# Side-chain swaps in a minibinder against a DUF4440 domain-containing protein

The target was a DUF4440 domain-containing protein from a Gammaproteobacteria bacterium.

Target sequence: MEPKPETFEQAFPRLNAAVTEAFNRGDVKTCAGFYSEDAILFLSDRPPIRGRAAIEAALGEYASAGAKLSPVEPMAIKSSGDMGVCAGTYVFEVPSENGALIEYRGKFVTVFMRQPDGSWKAVIDSLLSDTT

Starting binder sequence: SPAEDAFEFLKEFVGMLDEEFLLQVVSFKDLAEALVKVFAKHFGVTVEEQYKALKKVLEEEGDEEQAKIVEKLLEEHRRS

Modelled complex:
């Protein structure tokens, strides 16, 4: 009897925890590994960041600045077979020049696809600020 | 049907995005193109069908500027 594949709803809490932990230890290569090779990251303040390598570089900039990420808070999780979508809120904090933490929050929406090896990878990610 | 499934999932996805989210993304054109291609492949519908569905959902939500951008993408797709 073959095991049933893990649903997106079952996988998401593990993905959320793992990416948060990896980012906070500075392991941006592992963080980028949660994206597919051709993934696109959409932000509110710049053109889309295309591809895993460019996403890794962007994550490295935030990590080098000392950013710390909280696990995201999902508000909606939906799936269809090998596709999953999660939307919710994000929070991260960056030290200022005087050492005080500046909090950034906003909304995210991410589309994930199950890969041939059974892993889930983000293929479209968007992180938009609560401020206009 | 695959078309109905694709439409309903797309409608739920767009419903997760609020109007200010759609206005904030620097390149909504690129986002719409990426979404349509991923969703069309997943549900087994044509890219043209999925552009039409996205345009309809955006119009129903009152996102008229975004719907106009999708109309242009649909026209560009038909030309290719």
């Amino acid at each position: 009897m073959e095991p049933k594949p893990e649903t997106f709803e079952q996988a998401f809490p593990r993905l959320n925890a793992a990416v948060t932990e990896a980012f906070n230890r500075g392991d941006v290569k592992t963080c980028a590994g949660f994206y597919s090779e051709d993934a696109i990251l959409f932000l509110s303040d710049r053109p889309p960041i295309r591809g895993r390598a460019a996403i890794e570089a962007a994550l490295g900039e935030y990590a080098s600045a000392g950013a710390k990420l909280s696990p995201v808070e999902p508000m909606a999780i939906k799936s269809s077979g090998d596709m999953g979508v999660c939307a919710g809120t994000y929070v991260f904090e960056v030290p200022s020049e005087n050492g005080a933490l500046i909090e950034y929050r906003g909304k995210f929406v991410t589309v994930f696809m199950r890969q041939p090896d059974g892993s889930w990878k983000a293929v479209i990610d968007s992180l938009l600020s609560d401020t206009t | 049907s695959p078309a109905e499934d694709a439409f309903e999932f797309l409608k739920e996805f767009v419903g997760m995005l609020d109007e200010e989210f759609l206005l904030q993304v620097v390149s909504f054109k690129d986002l719409a193109e990426a979404l349509v291609k991923v969703f069309a492949k997943h549900f087994g519908v044509t890219v043209e069908e999925q552009y039409k569905a996205l345009k309809k959902v955006l119009e129903e939500e009152g996102d008229e500027e975004q719907a106009k951008i999708v109309e242009k993408l649909l026209e560009e797709h038909r030309r290719s």

All structures and binding effects described here were predicted by computation, not measured in a laboratory.

## Round 1: F9->Y

F9, in the binder's first helix, lay against target K78, S79, S80, M83 and V85. Swapping it for tyrosine was predicted to destabilize binding, so the starting sequence remained the working design.

Tyrosine kept those neighbors and hydrogen-bonded to the K78 backbone, while binder Q24 lost its hydrogen bond to target S129. The hydroxyl may have been awkward to accommodate in a partly nonpolar site.

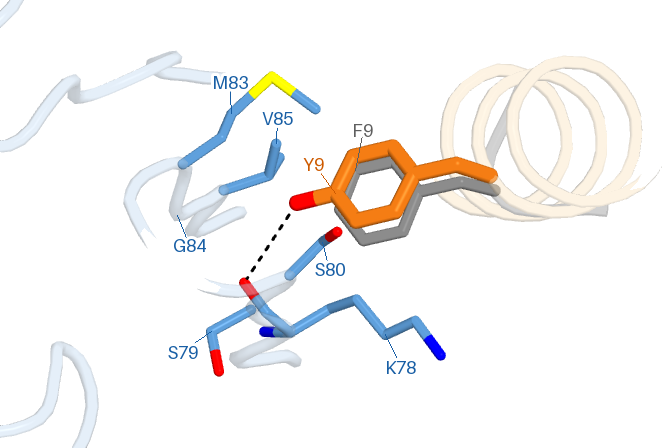
F9->Y beside target K78, S80, M83 and V85, with the old side chain gray, the new one orange and target residues blue. Dashes in these pictures mark polar contacts in a single prediction; only those that persist from model to model count as bonds in the text.

## Round 2: L17->R and L35->R

Binder loop residue L17 touched target V109, and L35, in the third helix, touched target I124. Adding both arginines was expected to make little difference to binding, and neither was kept.

R17 found no lasting partner, while R35 reached target V111. New contacts from binder F21 and F28 may have offset the losses.

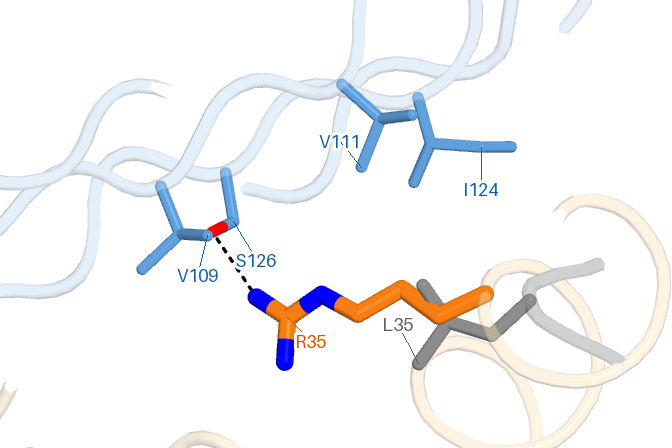
L35->R near target V109, V111 and I124.

## Round 3: A34->R

A34, in the binder's third helix, rested on target I124. With arginine there, the modelled grip neither tightened nor loosened appreciably, and the working design stood.

R34 formed a salt bridge with target D38, hydrogen-bonded to the D38 and V123 backbones, and touched I40 and I124. Such polar bonds replace bonds to water, which may explain the lack of gain.

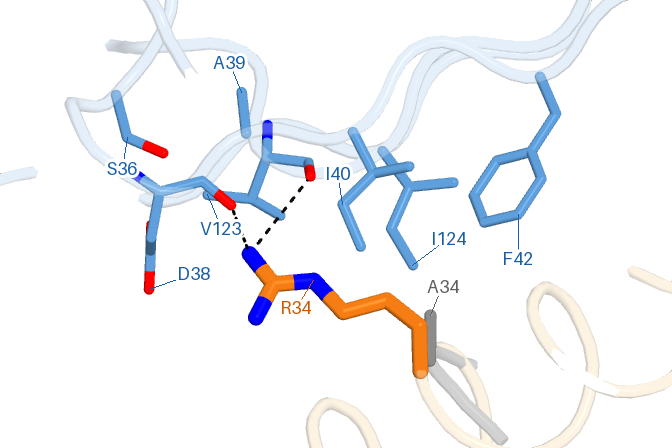
A34->R among target D38, I40, V123 and I124.

## Round 4: F43->Q

F43, in the binder's third helix, covered target S80 and M83. The glutamine variant was predicted to bind far more loosely and was dropped.

Q43 made no stable contact, and binder D18 lost its salt bridge to target K107. A polar amide was probably a poor substitute for a ring against methionine.

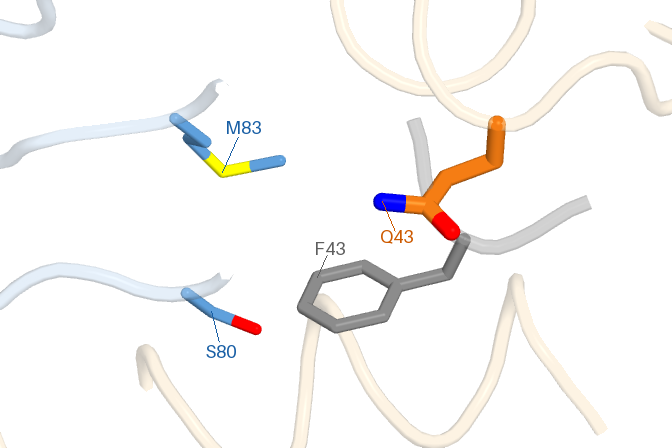
F43->Q beside target S80 and M83.

## Round 5: M16->I and A34->L

M16, in the binder's first helix, spanned target A76, K78, V85 and A87, while A34 met target I124. In the predictions, the binder with both swaps fell far short of the working design.

L34 added target I40 and F42, but I16 retained only A76 and A87. Losing methionine's reach may have mattered, although neither swap was tested alone.

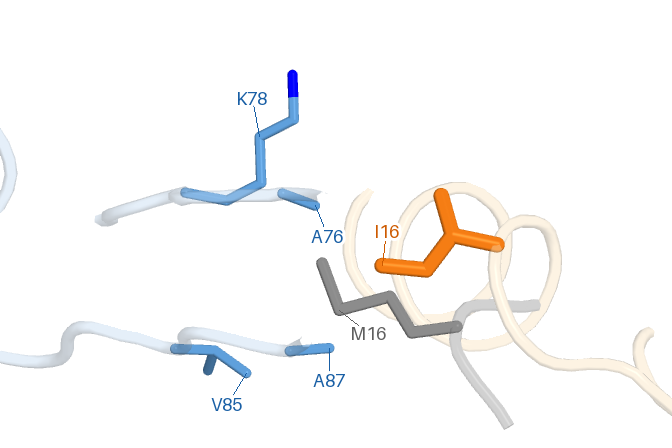
M16->I near target A76, K78, V85 and A87.

## Round 6: M16->K and L17->M

These swaps replaced binder M16, over target A76, K78, V85 and A87, and L17, against target V109. The calculation suggested poorer binding, and both were discarded.

M17 preserved the V109 contact, whereas K16 touched only A76. A positive charge plausibly suited this largely nonpolar patch poorly, though the pairing left the cause uncertain.

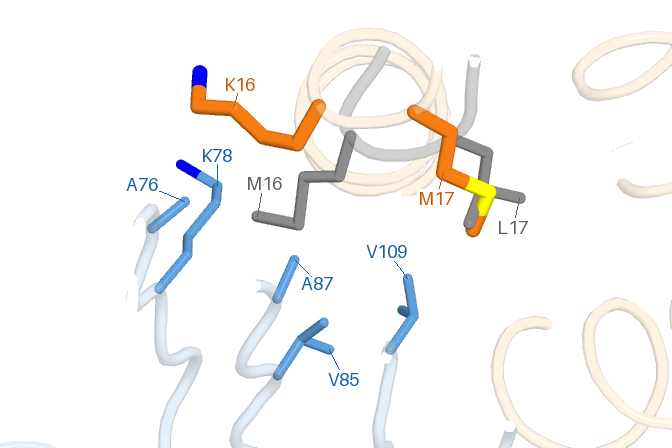
M16->K and L17->M near target A76, K78, V85, A87 and V109.

## Round 7: F9->Q and D30->Y

Binder F9 covered target K78 through S80, M83 and V85. D30, in the third helix, touched target F42 and P48 and formed a salt bridge with R50. Together, the swaps were predicted to destabilize binding severely and were not kept.

Q9 hydrogen-bonded to the S80 backbone but otherwise touched only M83. Y30 retained F42 and P48 without the salt bridge. Either loss could have contributed.

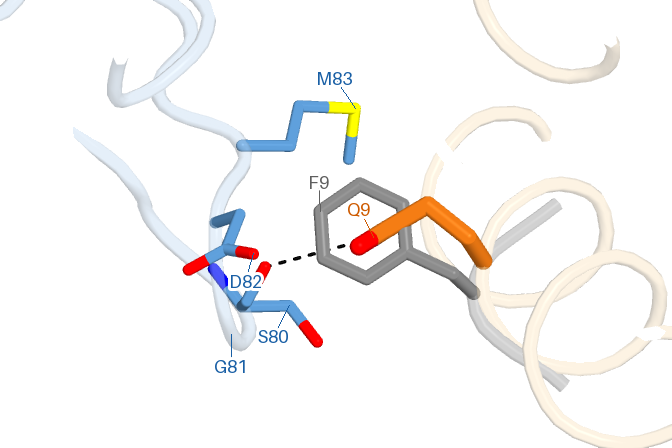
F9->Q near target S80 and M83, with the old binder laid onto the new pose.

## Round 8: F9->Q

Here glutamine alone replaced binder F9 at the site around target M83 and V85. This was expected to make binding much weaker, so phenylalanine stayed.

Q9 again met only M83 and the S80 backbone, and the binder shifted position. Exchanging the ring for an amide was thus sufficient for a large predicted loss without D30->Y.

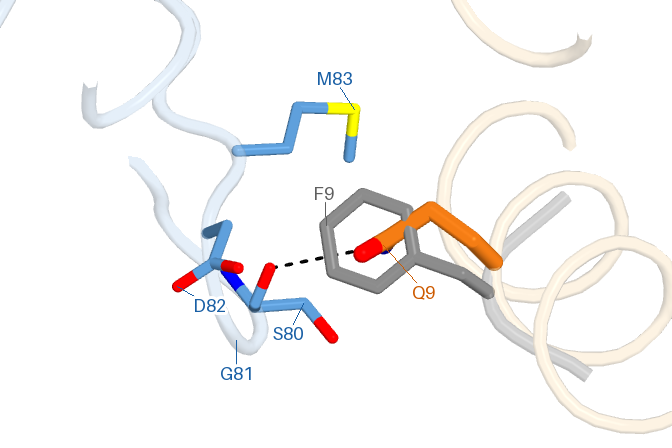
F9->Q alone near target S80 and M83, with the old binder superimposed on the new pose.

## Round 9: F9->A

Alanine removed the binder's F9 ring from target K78 through S80, M83 and V85. The computed grip loosened, and the swap was rejected.

A9 had no persistent contact, presumably because a methyl group was too short. The contacts did not explain why it fared less badly than glutamine.

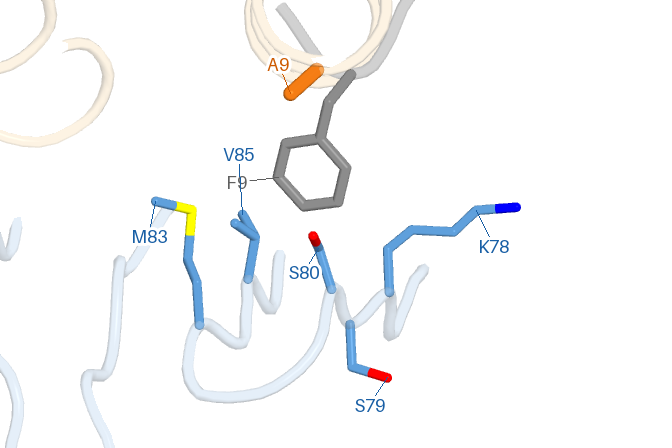
F9->A facing target K78, S80, M83 and V85.

## Round 10: V25->I

V25, in the binder's second helix, sat against target F42 and L128. The isoleucine variant was predicted to bind much like the working design, which was retained.

I25 only grazed target L43 and L127, suggesting that valine's contacts were dispensable or compensated elsewhere.

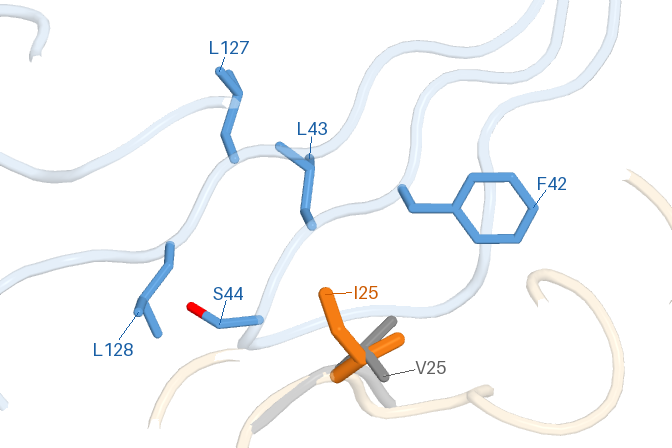
V25->I near target F42, L43, L127 and L128.

## Round 11: F13->G and L35->V

F13, in the binder's first helix, contacted target V85, V109 and V111, while L35 met target I124. With both shortened, the binder greatly underperformed the working design in the predictions.

No reliable arrangement of the complex emerged, so contacts could not be interpreted. Both swaps removed nonpolar bulk, and glycine tends to destabilize helices, but their effects could not be separated.

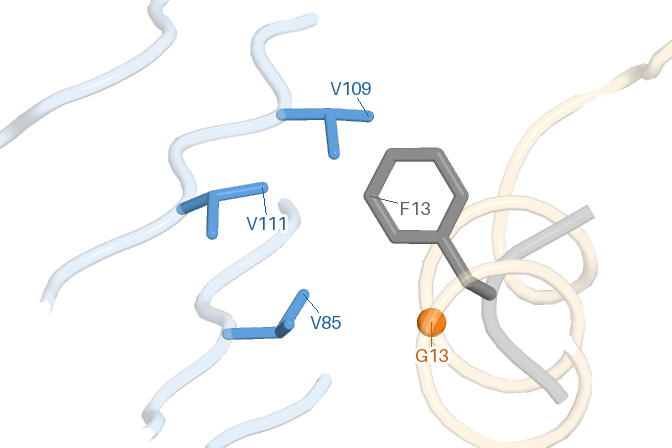
F13->G with target V85, V109 and V111.

## Round 12: F9->L

Leucine replaced binder F9 against target K78 through S80, M83 and V85. Modelling suggested poorer binding, and the working design was unchanged.

L9 kept these partners except K78, and binder H42 lost a hydrogen bond to target S80. Nonpolar character alone seemed insufficient; the ring's breadth probably mattered too.

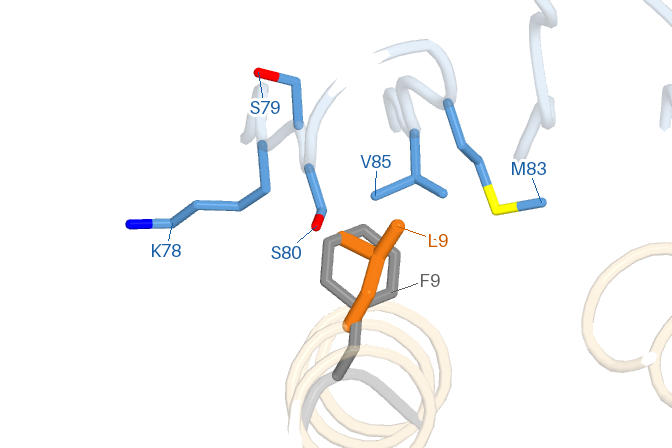
F9->L beside target K78, S80, M83 and V85.

## Round 13: F13->V and F39->Y

Binder F13 lay on target V85, V109 and V111, and F39, in the third helix, on target M83 and V111. The predicted effect of the pair was strongly destabilizing, and it was set aside.

V13 kept only V85, and Y39 only M83. Reduced bulk, a hydroxyl in nonpolar surroundings, or both could have been responsible.

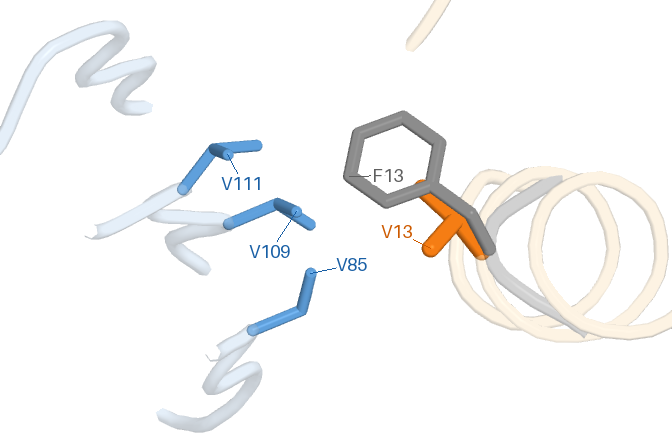
F13->V facing target V85, V109 and V111.

## Round 14: L31->I

L31, in the binder's third helix, touched target F42. Introducing isoleucine was expected to make binding tighter, and this variant became the working design.

I31 kept F42 and also reached target L128, as did binder S27, although the salt bridge from binder D18 to target K107 disappeared. Moving the side chain's branch point probably improved the fit without changing size or polarity.

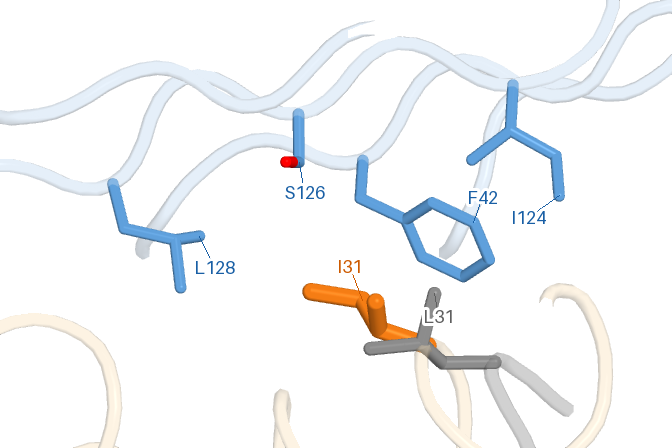
L31->I near target F42, I124, S126 and L128.

## Round 15: V36->I and V38->T

Both swaps lay in the binder's third helix, where V36 had no regular target contact and V38 met target V123 and I124. The predicted grip tightened, and both were carried forward alongside I31.

I36 remained off the interface, and T38 just brushed target V111 and I124. Elsewhere, binder F13 gained target A76 and A87 while losing V109, and binder L17 gained target M75. The benefit may have been indirect and could not be assigned to either swap.

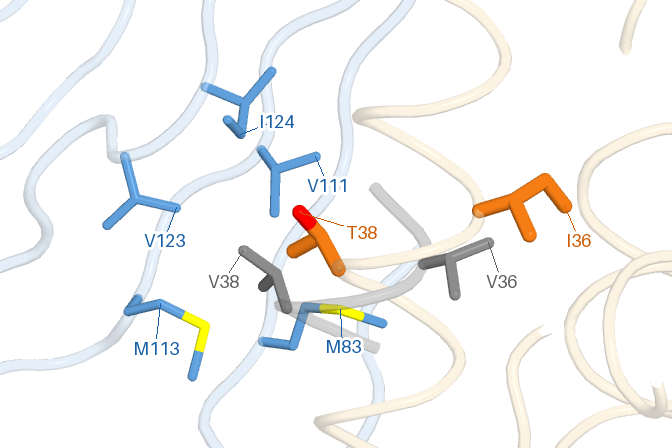
V38->T and V36->I, shown with target V111, V123 and I124.

## Round 16: F9->S

In the updated working design, binder F9 contacted target K78, S80, M83 and V85. The serine variant was predicted to bind far more loosely and was not adopted.

S9 touched only M83, the binder shifted, and the salt bridge between binder E12 and target K78 was lost. As with glutamine, a smaller polar side chain apparently could not anchor this helix.

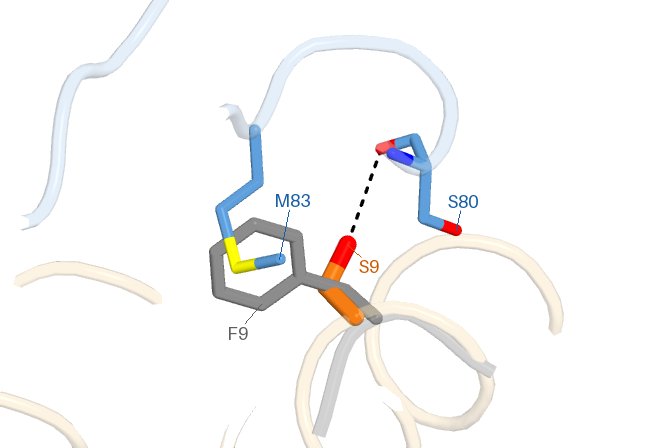
F9->S near target S80 and M83, with the old binder overlaid on the new pose.

## The final design

The best design came from round 15 and carried L31->I, V36->I and V38->T. It was predicted to bind far better than the starting binder, with a confidently modelled interface.

Final binder sequence: SPAEDAFEFLKEFVGMLDEEFLLQVVSFKDIAEALIKTFAKHFGVTVEEQYKALKKVLEEEGDEEQAKIVEKLLEEHRRS

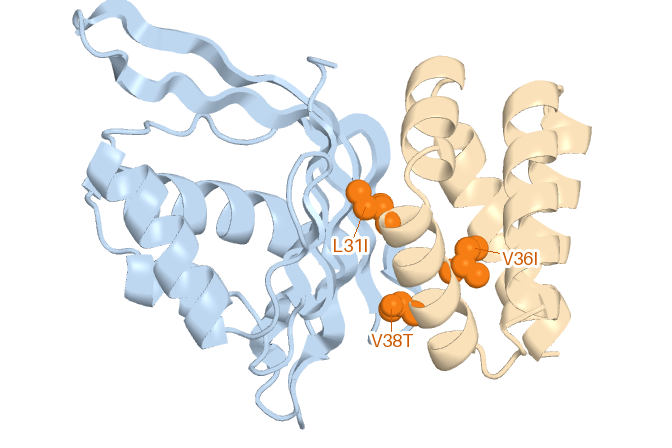
The whole final complex, with the target pale blue, the binder pale orange and side chains that differ from the start as orange spheres.

## What the predictions favor against this target

The predictions favored nonpolar coverage of the target's strands. Near target S80, M83 and V85, binder position 9 preferred phenylalanine to every alternative tried, and position 43 strongly preferred it to glutamine. Binder F13, M16 and F39 also appeared worth preserving as large nonpolar residues, though that evidence came only from paired swaps.

Against target F42 and L128, isoleucine was favored over leucine at binder position 31, while I36 and T38 were supported only as a pair. The final model also placed binder F21 over target M75, A87 and V109, and binder E12 and E20 in salt bridges with target K78 and K107, but these positions were never varied.

The main changes to avoid were shrinking the aromatic anchors or making them polar. Extra hydrogen bonds or salt bridges, as at binder positions 9 and 34, did not by themselves improve predicted binding.